The starting design is a 75-residue minibinder that lays one of its strands along an exposed strand of its target, a BFN domain-containing protein from Planctomycetota.

Target: MSQPADQKKFHLGFLWVVQTDLGYVGGLLVTNQLGRPLEFQCTTPIRPNKTQEILYGPTLEPFVYSELIGKTLFERLKVQPELVIICQDELIELRMAIPVPVGCLVAKSDPQQDLPDQTRIQLGMQQLRFHRDYAGDQDLLEQKCARISSDADLAEPLERVKDALLETVKSNAVA

Starting design: MLTKKDIEELGRKTKEKIPSIKSVELPKTEPLGGFPPFWILSFKFKKIPLFVSIHFPANVSVEMAESNLEELENV

The predicted pose of the binder on its target:
Amino acid sequence: MSQPADQKKFHLGFLWVVQTDLGYVGGLLVTNQLGRPLEFQCTTPIRPNKTQEILYGPTLEPFVYSELIGKTLFERLKVQPELVIICQDELIELRMAIPVPVGCLVAKSDPQQDLPDQTRIQLGMQQLRFHRDYAGDQDLLEQKCARISSDADLAEPLERVKDALLETVKSNAVA
Amino acid sequence: MLTKKDIEELGRKTKEKIPSIKSVELPKTEPLGGFPPFWILSFKFKKIPLFVSIHFPANVSVEMAESNLEELENV
Repeated sequence: MSQPADQKKFHLGFLWVVQTDLGYVGGLLVTNQLGRPLEFQCTTPIRPNKTQEILYGPTLEPFVYSELIGKTLFERLKVQPELVIICQDELIELRMAIPVPVGCLVAKSDPQQDLPDQTRIQLGMQQLRFHRDYAGDQDLLEQKCARISSDADLAEPLERVKDALLETVKSNAVA
Repeated sequence: MLTKKDIEELGRKTKEKIPSIKSVELPKTEPLGGFPPFWILSFKFKKIPLFVSIHFPANVSVEMAESNLEELENV
């Protein structure tokens, strides 16, 4: 980063959900603009109850990912991010439940996305897309993108969240 | 099911076992609302300004909760 290291106005969130045999596990990491961890909120495995399974049917996973886990973890944050970064489509609906932008990483190995160009922003080494009903989020973040080094790898903190969640499940594997 | 005493003991034992933990914030009264209801344990660390909160559904076993907390050694 070419800017002074004490500029801490652009905190980032990184959210991942894994589905395991024991249920869904979520983690939300908040970092400063340099990628230094500030807060981590996570769950143990969660199973939707039978009423939720019946009532939500095919909409169950978006509900579990975005409302049951994502909204819950976000609401407990003491350090508020200005942007939550995801890479799982099930989490894009989180934007409807929280007051900050949710940016989904655009995969380099999936070039066939039929997304409007106006819903993308470059941040560090990645491009982010936003919920189609919140296209204005791109504009909110444009002035802040310069605070992130063009060499920043925003996929790396997400991978660490995923790895942390998978390690928790692995340690529970034997009964 | 996890009781308040179970959660308090889990927090205390985790802090005792993991030297990098500075303090534990214990739950206030009962599992928090939402669905499923949750207990929350929160940890601060001595050498980094990191705050970690782990949400346990009230129906999680003590053994599963302990296993999840062991990962805090890697912080």

Binder residues F51, S53 and H55, on strand 3, form backbone hydrogen bonds with target L38, F40, C42 and T44. The binder's second helix rests against target E167, T168 and N172, while strand 2 and the loop before it reach target I46, Q52 and R76. Every structure and effect described here is a prediction, and none rests on a binding measurement.

The first round makes E71F in helix 2, and predicted binding is much stronger. The glutamate sat close to target E167, a like charge, whereas phenylalanine is neutral and still lies against target T168. Relief of that repulsion is a likely cause. This variant becomes the current lead.

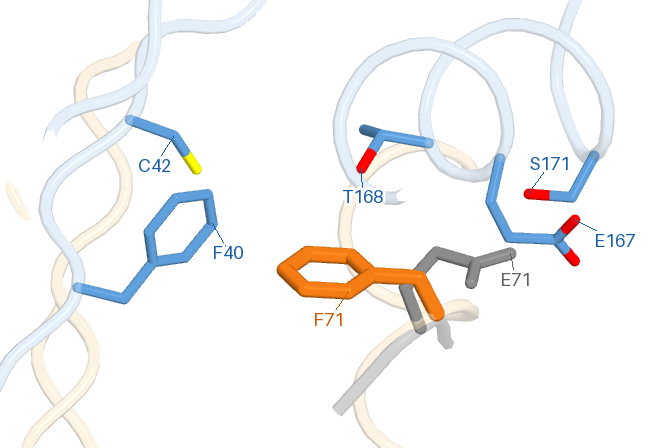
E71F beside target F40, C42, E167, T168 and S171, with the old side chain gray, the new one orange and target residues blue. Only one of the repeated predictions is pictured each time, with dashes for its possible hydrogen bonds; the text follows the consensus of the predictions, so the two can differ.

N68L, on the same helix, is predicted to diminish binding sharply. Leucine touches target T44, P45 and N172 but cannot make asparagine's hydrogen bond to N172. That bond appears to be worth more than the added nonpolar contact, and N68 stays.

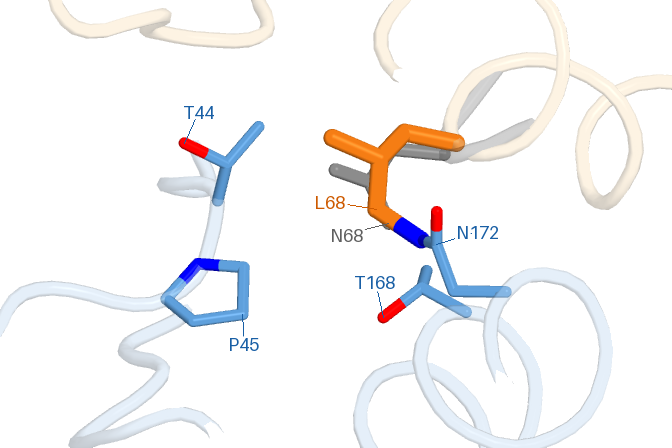
N68L with target T44, P45, T168 and N172.

F38S, on strand 2, leaves predicted binding about the same. Serine gives up the ring's contact with target I46, though binder P36 now meets that residue and may compensate. Neutral mutations like this one are not carried forward.

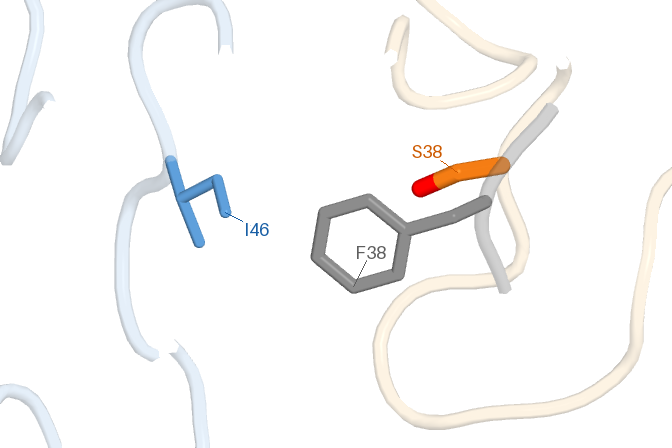
F38S with target I46.

With H55E on strand 3 and N74S in helix 2, predicted binding is far weaker. H55 hydrogen-bonded to target Q41 and nestled against C42, T43, L73 and R76, while binder N74 only grazed target E167. The variant has no reliably modelled placement, so its contacts are unknown and neither mutation can be blamed alone. Both are dropped.

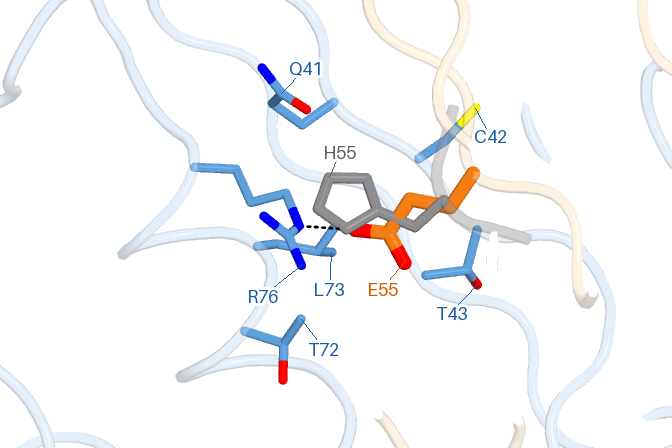
H55E with target Q41, C42, T43, T72, L73 and R76.

N74H makes little difference to predicted binding. Histidine, like asparagine, only skims target E167, suggesting a position at the margin of the interface.

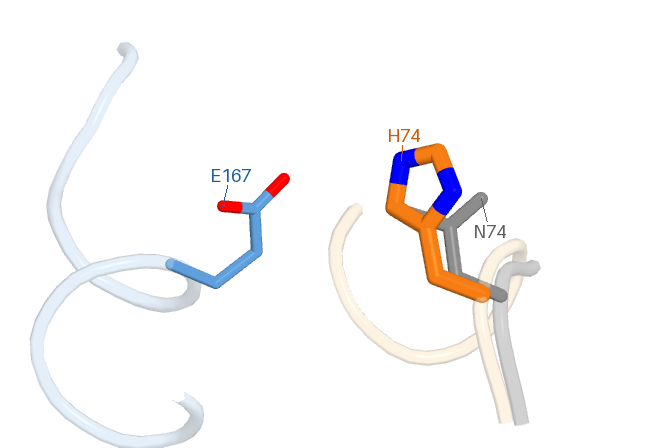
N74H with target E167.

The next round tries F38V, and predicted binding holds steady. Valine has no consistent contact with the target, so the ring's contact with target I46 again seems dispensable.

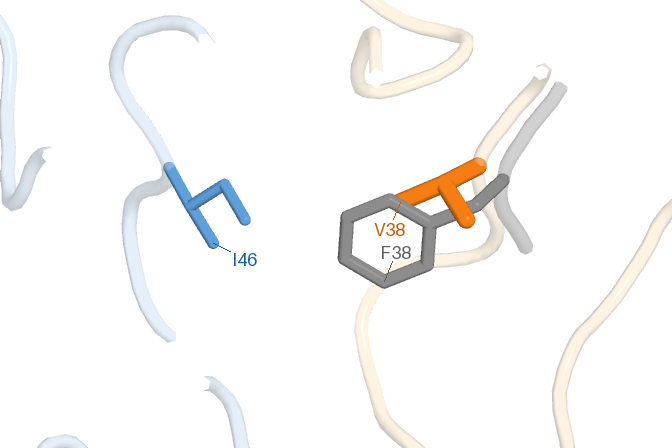
F38V with target I46.

P49G, in the loop before strand 3, has no clear effect on predicted binding. Proline brushed target P37 and L38 and glycine brushes only L38, so there was probably little to lose.

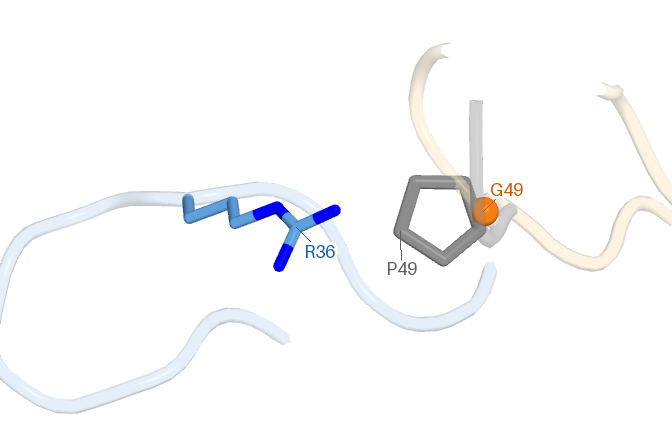
P49G with target R36.

Predicted binding is also level after L32H, in the loop before strand 2. Leucine leaned on target R76, which histidine hardly reaches. A hydrogen bond appears elsewhere, between binder E70 and target S171, with no net benefit.

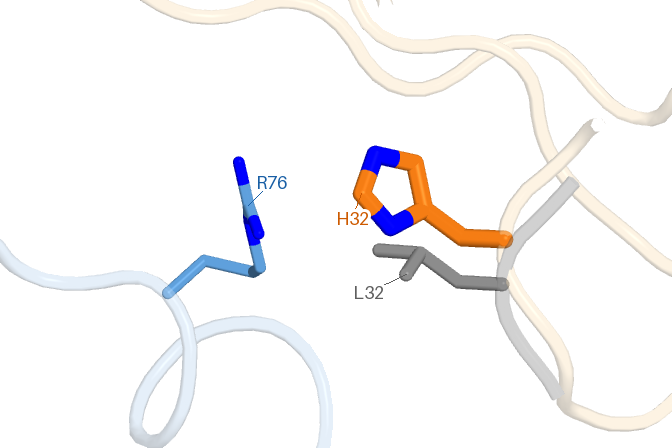
L32H with target R76.

N74I leaves predicted binding where it was. A nonpolar side chain here engages target E167 no more than the polar ones do.

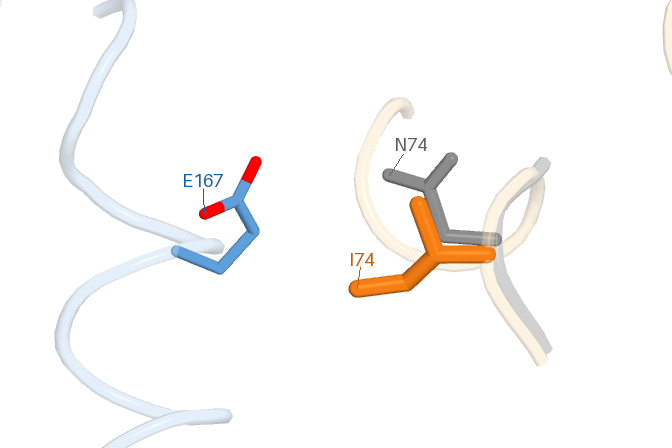
N74I with target E167.

F51R, on strand 3, is predicted to boost binding. Like phenylalanine, arginine pairs through its backbone with target L38 and F40 and lies against E39 and K78. Elsewhere, binder E70 gains a hydrogen bond to target S171, and binder E25 loses its salt bridge to target K78. A polar side chain may suit these charged surroundings better than an aromatic ring, though the contacts do not settle the reason. R51 joins F71 in the current lead.

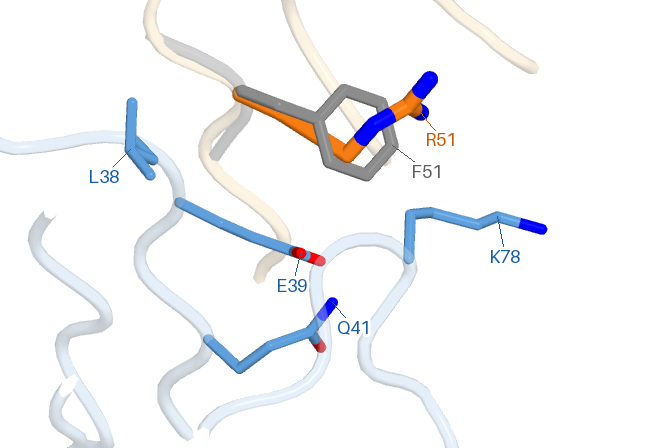
F51R with target L38, E39, Q41 and K78.

P57W, farther along strand 3, makes predicted binding much weaker. Proline sat against target I46. With tryptophan the binder docks differently, and the new residue meets target L34, G35, A152 and L154, hydrogen-bonding to the L34 backbone. The large ring probably does not fit the original site, and P57 is retained.

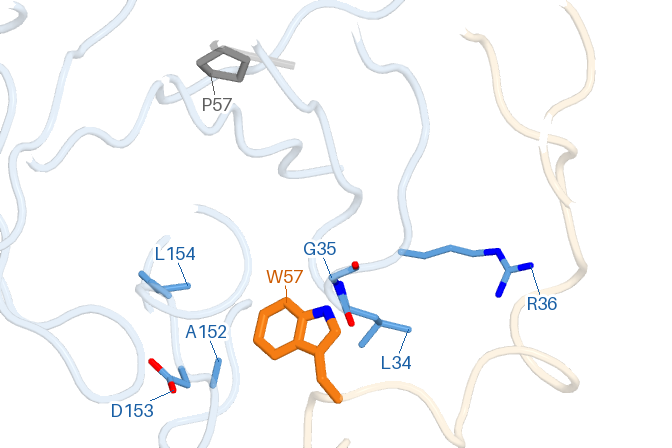
P57W with target L34, G35, R36, A152, D153 and L154, the old binder overlaid on the new pose.

Together, P27G on strand 1 and V60S in the loop after strand 3 are predicted to boost binding greatly. Neither old residue had a steady contact, and the new ones only graze target R76 and T44, respectively. The larger changes lie nearby: the backbone of binder K28 hydrogen-bonds to target R76, and binder L32 shifts from R76 to target F63 and E67. Replacing a rigid proline with glycine may let this segment settle differently, but the round cannot separate the two mutations. Both enter the current lead.

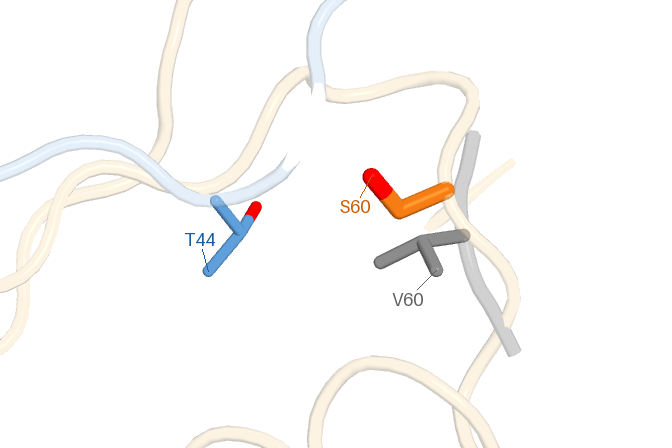
V60S with target T44.

H55L with M64Q, in helix 2, leaves predicted binding essentially unchanged. Leucine keeps the strand pairing and the contacts with target C42, T43 and L73, but loses those with Q41 and R76. Glutamine hydrogen-bonds to target N172, which methionine scarcely reached, so gains and losses may cancel.

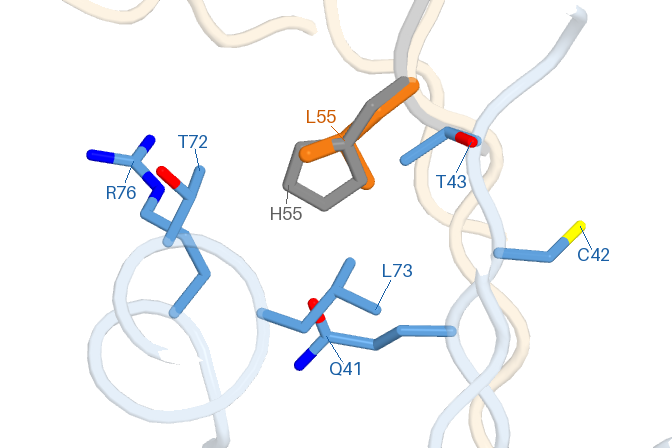
H55L with target Q41, C42, T43, T72, L73 and R76.

Pairing the loop mutation G34H with M64N neither boosts nor diminishes predicted binding. H34 keeps glycine's backbone hydrogen bond to target Q52 and adds one to Y56, against which it also rests, but binder G33 loses its own bond to Y56. Binder N64 forms hydrogen bonds with target N172 and A173. The added contacts bring no overall advantage, and the current lead stands.

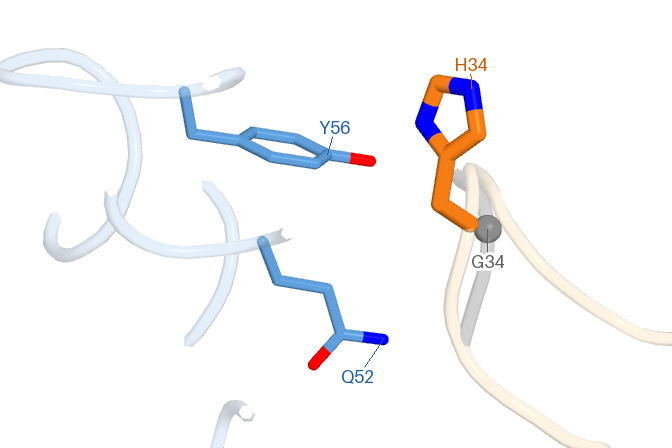
G34H with target Q52 and Y56.

H55V with S60G is predicted to diminish binding severely. Valine preserves the strand pairing and touches target T43, but loses Q41, L73 and R76. Glycine gives up serine's faint contact with target T44, and binder L32 and G33 also lose contacts. Valine may be too short for the space that histidine and leucine fill, although S60G could contribute. The pair is discarded.

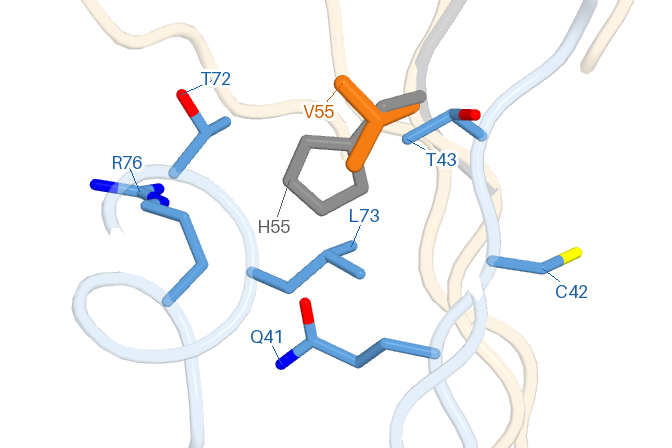
H55V with target Q41, C42, T43, T72, L73 and R76.

After R51K, predicted binding is much the same. Lysine no longer touches target K78 but keeps the contact with E39 and the backbone bonds to L38 and F40, as befits a conservative swap.

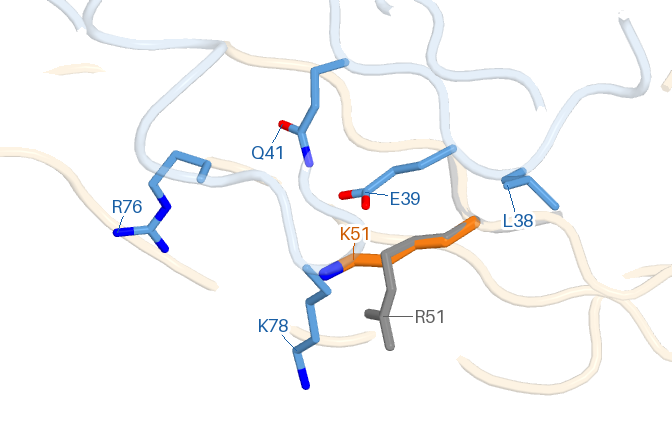
R51K with target L38, E39, Q41, R76 and K78.

F56H on strand 3 and S67K in helix 2 together have no appreciable effect on predicted binding. Histidine rests on target T44 as phenylalanine did. Lysine loses serine's hydrogen bond to target N172 and only skims S171 and N172, which suggests that this bond is not essential.

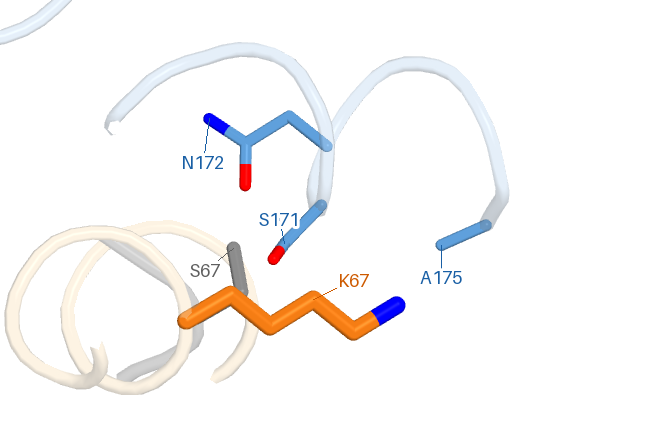
S67K with target S171, N172 and A175.

R51D reverses a charge, and predicted binding stays level. Aspartate loses the contacts with target E39 and K78 but keeps the backbone pairing, while binder E25 regains its salt bridge to target K78. Positive charge is therefore unlikely to explain the earlier gain from F51R. The current lead keeps R51.

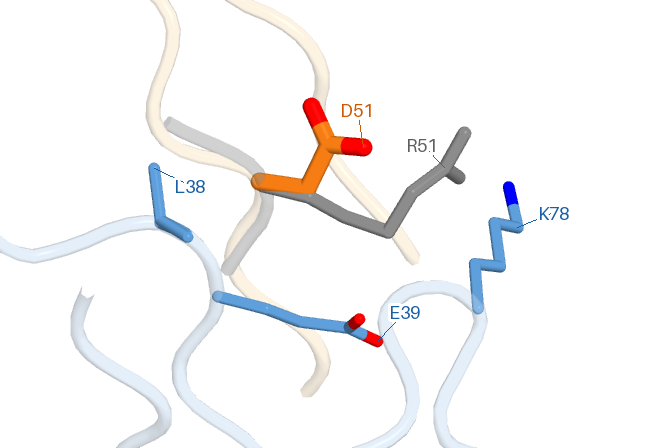
R51D with target L38, E39 and K78.

The best design of the series carries P27G, F51R, V60S and E71F, and its predicted binding is far stronger than that of the start.

Final design: MLTKKDIEELGRKTKEKIPSIKSVELGKTEPLGGFPPFWILSFKFKKIPLRVSIHFPANSSVEMAESNLEFLENV

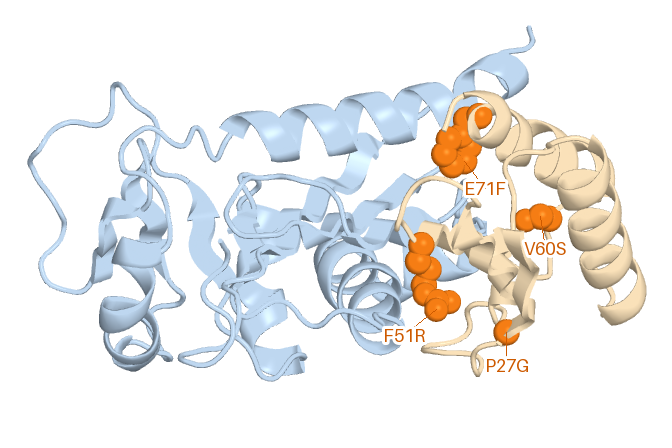
The whole final complex, with the target pale blue, the binder pale orange and side chains that differ from the start as orange spheres.

For this target, the predictions favor a binder whose strand pairs with target L38 through T44, using the backbone at positions 51, 53 and 55. Position 51 accepts arginine, lysine or aspartate, so polarity seems to matter more there than the sign of the charge. Position 55 appears to need a side chain that reaches target L73, as histidine and leucine do. Variants carrying valine or glutamate there fare badly, though each includes a second mutation.

On helix 2, the predictions favor asparagine at 68 to hydrogen-bond with target N172, and uncharged phenylalanine at 71 beside target E167 and T168. They also favor G27 and S60 as a pair, with the binder's loop from L32 to F35 lying against target Q52, Y56, F63 and L68. Binder positions 38, 49 and 74 tolerate the single mutations tried. The changes to avoid are an acidic residue at 71, a nonpolar replacement such as leucine at 68, and a bulky ring in place of the compact P57.